Interviewer: The target is the cyanophage baseplate Pam3 plug gp18 domain-containing protein from Sutterella: MIRIPLQTLPNQEFSIVLDGQNCVINLRQMGGFLYLTLTADEVKICDSHVCRTMSPIPVWNTPDFAGRLFFLDSGGKSASPQYDALGDRFTLNYATEEEWRALTA

The starting nanobody, numbered sequentially, is: QVQLVESGGGLVQAGGSLRLSCGASGTDFELDSMGWYRQASGKQRELVASIFDNGLPIYADSVKGRFTISRDNAKNTVYLQMNSLKPEDTAVYYCKASAVVSRKLYEYWGQGTQVTVSS

In silico complex, binder last:
């Protein structure tokens, strides 16, 4: 498992290499919700997924992505991620499928 | 170069306890997670336990309630307390650490320590 560094911004997009895959992550705040779009090796894994604490991204296991993204609330409230506390209170994390199953078992 | 050094393996009777340690050196960046995998003879390497730098632990089902993972961030050291050991826990135990550096995931592995549980 690793933490993906985020900026405290309402909109951001960046590339990251996860388990040998070239990923593009887009985060966009729209009103009260944060949306995530993930592309892995030029395959769109999800488009405008509504971010929730401990909600897996993608929702279902796929051969096109090696693991899962998920948000944690370090404040312990299981609140929905908001742009103004990204990278501090709200962290985006990556787990392999095995790690994700162990986390949620 | 990041180096992981395991210690604490050995031979123990069933029902006994061992404590594994793994120290990380050669890093000027934070390790996001540290943990333990094991490989029994003729089997694939499997997750045992892992812990984030914020203290969030995960455990394989086969070790829940018997094993406890902990971490000292100041020392870059992870510990695995193994209680109520069974012959099925016999394996080489590998330390793993993970980090993101310059937008790339890196994984580091120790050389492994043998744990043998006799009946």

Designer: Every structure and outcome here is a computed prediction, not a measurement.

Interviewer: Is S33N/R103Y an improvement over the starting design?

Designer: No, it's a predicted step backward. In CDR1, N33 loses serine's hydrogen bond to the target's M1 backbone. In CDR3, Y103 keeps only target F14, giving up P5, I16 and the backbone pairing with V17. The pose also shifts, and neither substitution can be blamed alone.

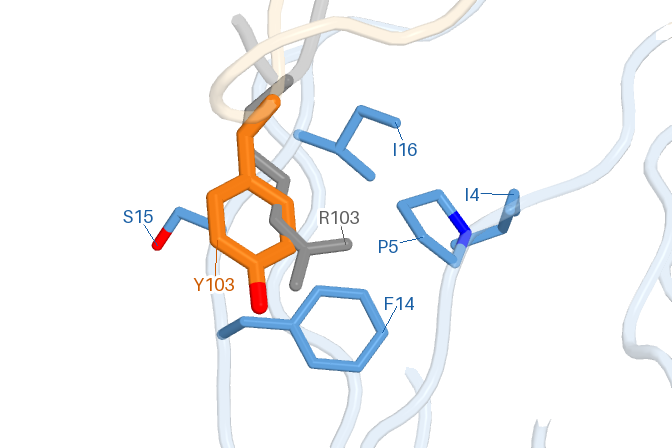
R103Y near P5, F14 and I16, with the old side chain gray, the new orange and target residues blue. In every panel, a dashed line is a polar contact in that particular model; a bond that most other predictions lack is treated as absent in the text.

Interviewer: Does binding drop with K104R/L105M?

Designer: No, predicted binding climbs sharply, making this the current lead. R104 rests on target V17, as lysine did. M105 keeps leucine's contacts with target I2, L18, Y94 and the V17 backbone, and adds D19. Flexible methionine may fit this mostly hydrophobic patch better, though the pair shares the credit.

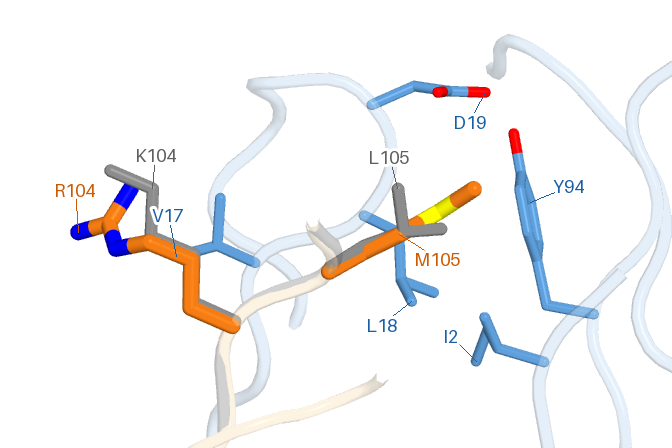
L105M and K104R beside target I2, V17, L18, D19 and Y94.

Interviewer: Does R103W make the binder stick better?

Designer: Yes, it improves predicted binding and is carried forward. Tryptophan gives up arginine's hydrogen bond to the target's P5 backbone but still covers P5, F14 and I16 and pairs with V17. A broad ring probably suits that nonpolar surface better than a charge.

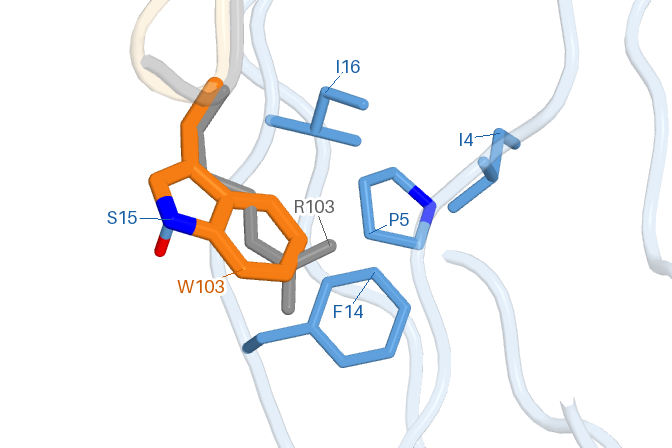
R103W beside target P5, F14 and I16.

Interviewer: D53A/V100A/W103I: good idea or bad?

Designer: Bad idea; predicted affinity plunges. CDR2's A53 loses the salt bridge to target R3, A100 no longer reaches target I16, and I103 keeps only its backbone pairing. The smaller side chains apparently leave too much uncovered.

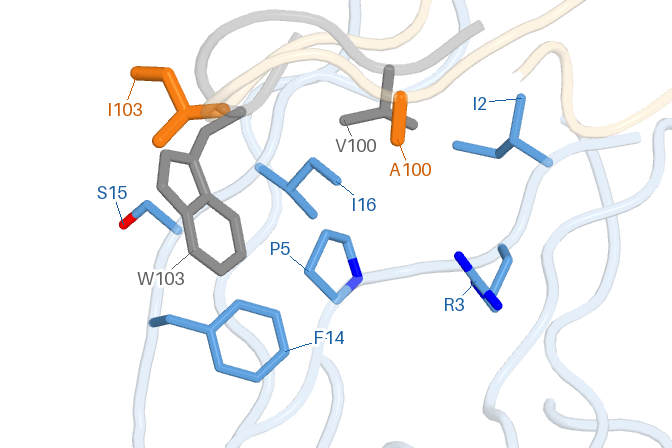
W103I and V100A near target I2, P5, F14 and I16.

Interviewer: How does binding shift, if at all, with I58W/K96H?

Designer: Far downward, in the prediction. CDR2's I58 lies against target M1 and helix residues E99, A102 and L103; tryptophan keeps only M1 and L103. H96 loses lysine's salt bridge to E99, plausibly because histidine is shorter and mostly uncharged.

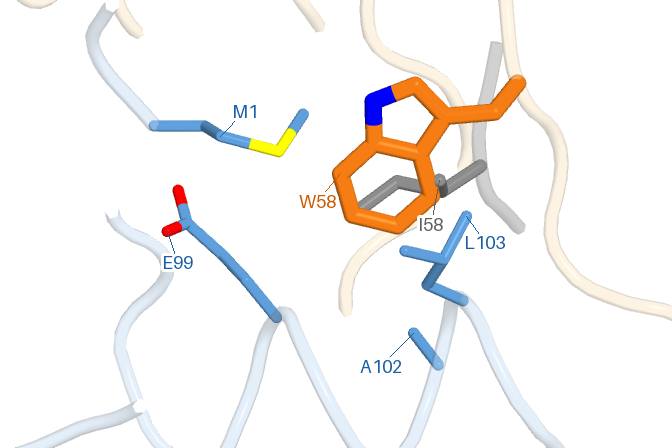
I58W beside target M1, E99, A102 and L103.

Interviewer: Does W103I/R104Y improve on the current lead?

Designer: No, it's a predicted setback. Y104 still touches target V17, but I103 again loses target P5, F14 and I16. The missing ring is the likelier cause, though it isn't isolated.

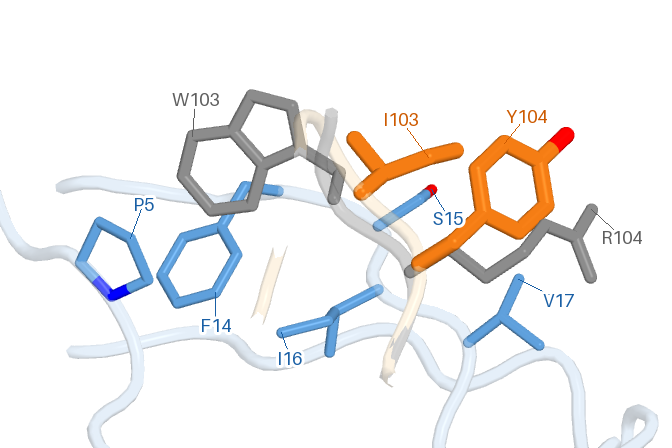
W103I and R104Y near target P5, F14, I16 and V17.

Interviewer: Does S33M/N54W lower binding?

Designer: Yes, predicted binding drops steeply. M33 touches target M1 but loses the hydrogen bond. CDR2's W54 settles against target R3, which asparagine only grazed, while binder F52 loses target I2 and binder I58 loses E99. The added bulk may unsettle its neighbors.

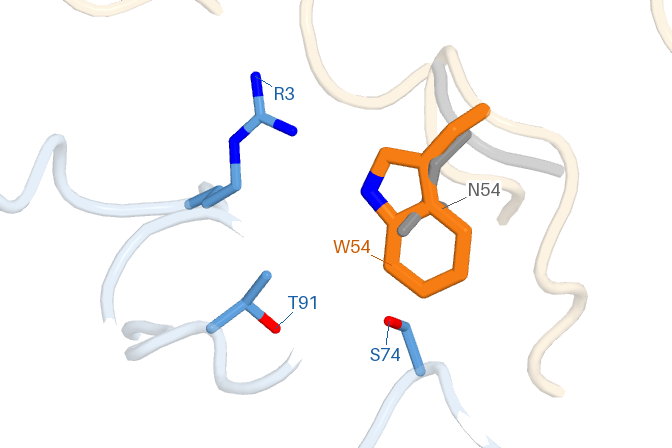
N54W near target R3, S74 and T91, with the old binder overlaid on the new pose.

Interviewer: Does D32L/R104M help it stick?

Designer: No, predicted binding stays roughly where it was. CDR1's L32 loses target I2 and the hydrogen bond to R3's backbone, while M104 keeps target V17. Binder S33 trades M1 for I2, and other new contacts may offset the losses.

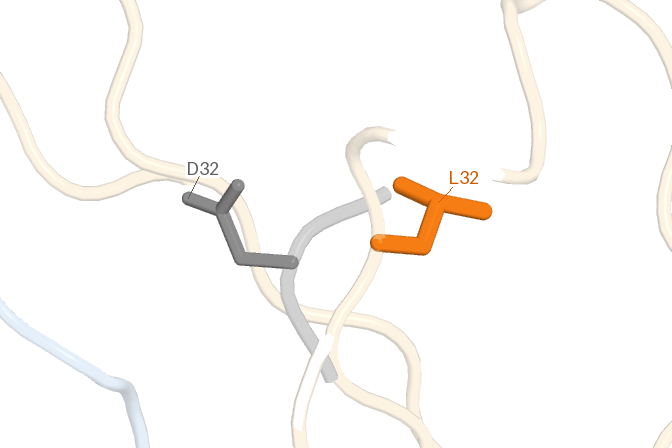
D32L with the old binder overlaid on the new pose and no target residue close enough to draw.

Interviewer: Is E30T/F52M/E107N a good idea?

Designer: Yes, predicted affinity rises, and it becomes the current lead. CDR3's E107 sat near target D19, negative against negative; asparagine makes a hydrogen bond instead. Binder D32 also gains a salt bridge to target R3. Position 30 has no lasting contact either way, and CDR2's M52 keeps only target M1, losing I2, R3, L72 and N93. Relieved repulsion is a plausible but unisolated explanation.

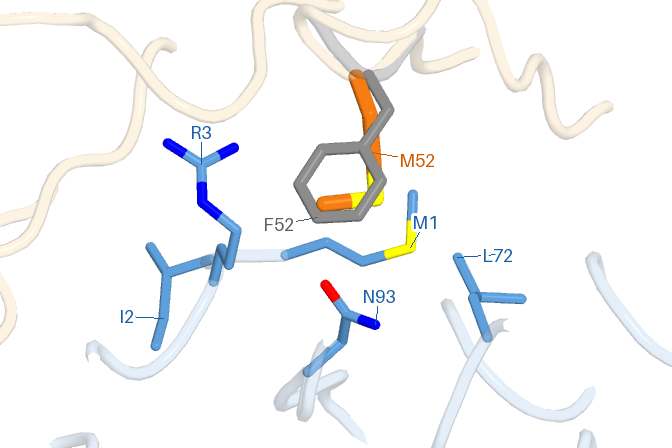
F52M beside target M1, I2, R3, L72 and N93.

Interviewer: Which way does Y59H shift binding?

Designer: It doesn't noticeably shift in the prediction, so the current lead stays. Either ring at this CDR2 position only brushes target A102, so little seems at stake.

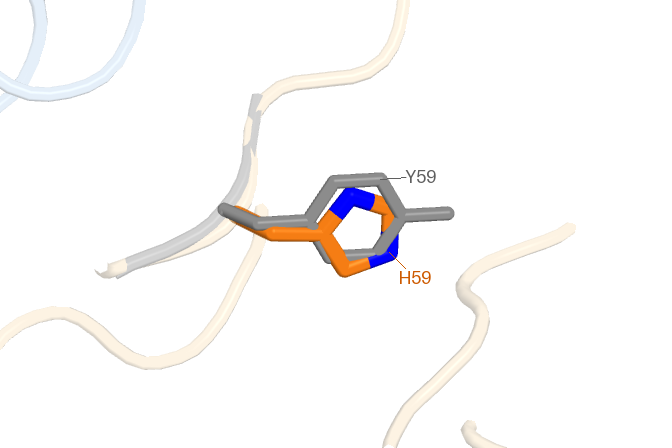
Y59H, with no target residue close enough to draw.

Interviewer: Is L56V/I58L/N107Y an improvement?

Designer: No, it's predicted to be worse. L58 keeps isoleucine's partners and Y107 still hydrogen-bonds to target D19, but CDR2's shorter V56 scarcely reaches target L103. Binder Y37 and K96 also lose their bonds to target E99, suggesting a looser hold on the helix.

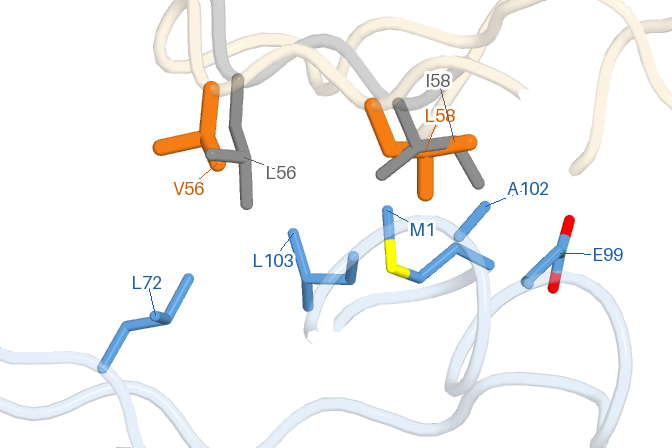
I58L and L56V near target M1, E99, A102 and L103.

Interviewer: Does binding fall with S33H?

Designer: Yes, predicted binding falls a long way. Histidine touches target M1, I2 and R3 and hydrogen-bonds to N93, but forfeits serine's bond to M1. Binder L56 loses target L103, and binder I58 loses E99. Despite its extra contacts, the ring may wedge the partners apart.

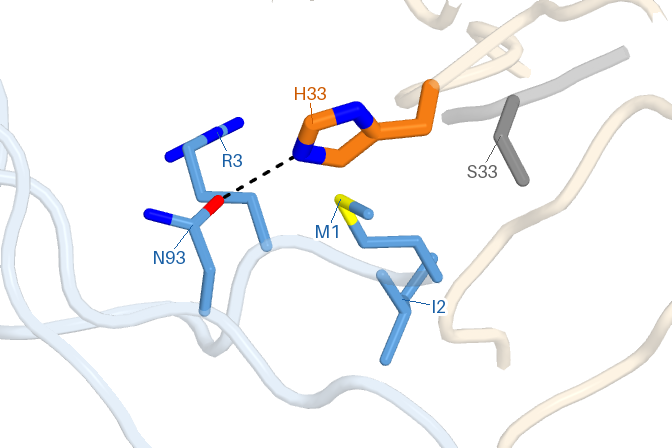
S33H beside target M1, I2, R3 and N93.

Interviewer: Does W103Y make it stick better?

Designer: No, predicted binding is about level, and tryptophan stays. Tyrosine covers target P5, F14 and I16 and retains the V17 pairing. Either ring seems to serve, hinting that S33N or the surrounding sequence hurt the first candidate.

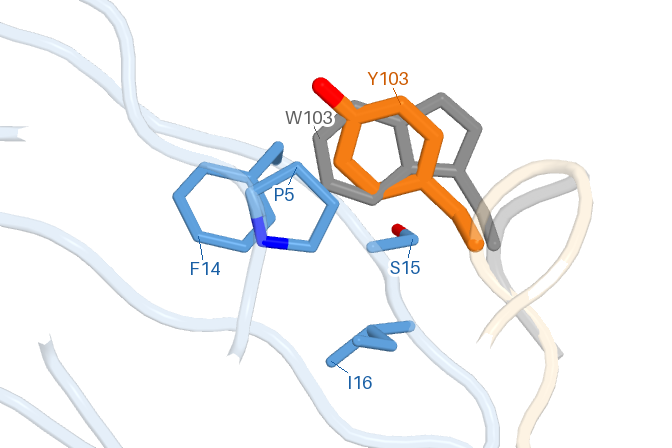
W103Y beside target P5, F14 and I16.

Interviewer: D32N/I58L: good or bad for binding?

Designer: Neither, really. Predicted binding holds steady, and the current lead remains. N32 swaps the salt bridge with target R3 for a hydrogen bond to its backbone, so that charge looks dispensable. L58 keeps its partners, although binder Y37 loses its bond to target E99.

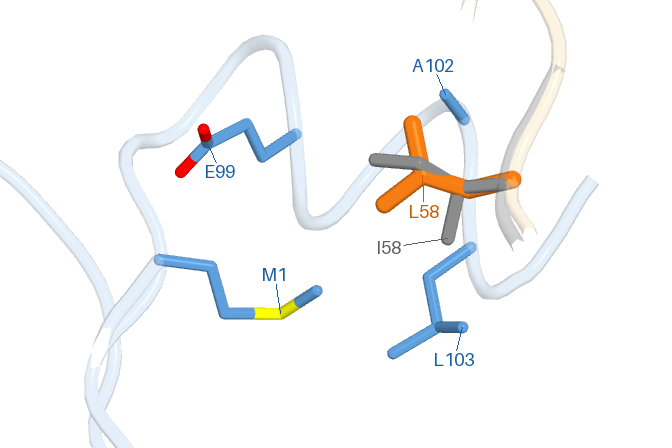
I58L beside target M1, E99, A102 and L103.

Interviewer: How does binding shift with I58L/S98V?

Designer: Downward, by prediction. CDR3's V98 presses on target I2, which serine only skimmed, while L58 loses target A102. Binder D32's salt bridge and Y37's hydrogen bond disappear too, but both also went in the previous candidate without apparent cost. Valine may crowd the site, though the contacts don't settle it.

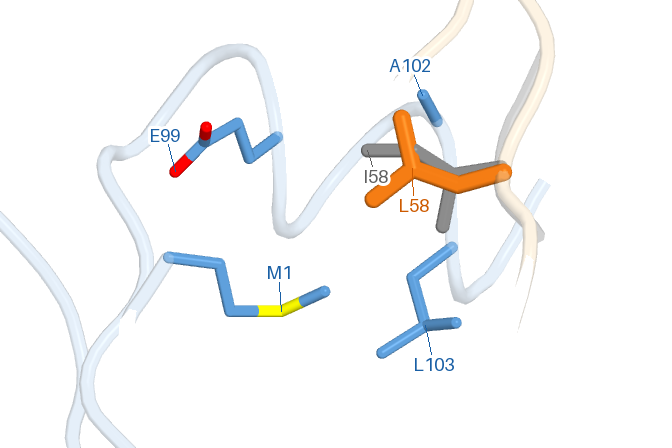
I58L near target M1, E99, A102 and L103.

Interviewer: Is M105R an improvement over the current lead?

Designer: No, it's a predicted step back. Arginine gains salt bridges to target D19 and E99 but loses L18, and binder N107 loses its bond to D19. The new charge pairs apparently don't repay putting a charge in a hydrophobic patch.

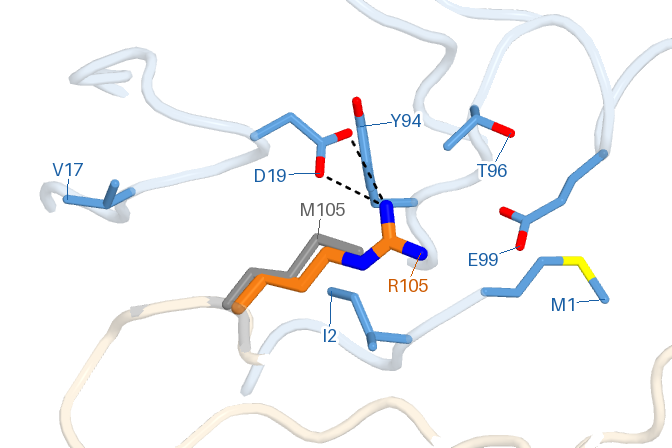
M105R beside target I2, V17, D19, Y94 and E99.

Interviewer: Which design is best overall?

Designer: The one carrying E30T/F52M/R103W/K104R/L105M/E107N, predicted to bind far better than the start, with a confidently modelled interface: QVQLVESGGGLVQAGGSLRLSCGASGTDFTLDSMGWYRQASGKQRELVASIMDNGLPIYADSVKGRFTISRDNAKNTVYLQMNSLKPEDTAVYYCKASAVVSWRMYNYWGQGTQVTVSS

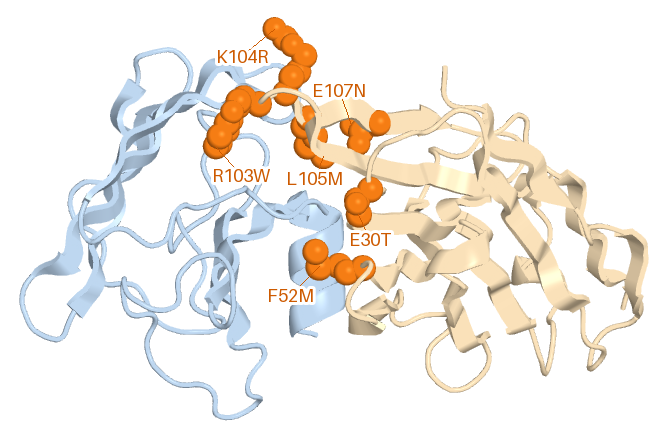
The final complex, target pale blue and binder pale orange, with side chains that differ from the start as orange spheres.

Interviewer: What does this target want from a binder?

Designer: The predictions favor a CDR3 that pairs its backbone with target V17, with an aromatic ring at binder position 103 over target P5, F14 and I16. They favor methionine at 105 against target I2, L18 and Y94, and a neutral hydrogen-bonding residue at 107 facing D19.

Elsewhere, the best design keeps small S33 on target M1, D53 paired with target R3, and Y37 and K96 bonded to target E99, while binder L47, L56 and I58 cover the helix. Binder positions 32, 59 and 104 look more tolerant.

The predictions argue against arginine at 105 and isoleucine at 103, and especially against enlarging 33: every candidate that does so fares worse, even when it adds contacts.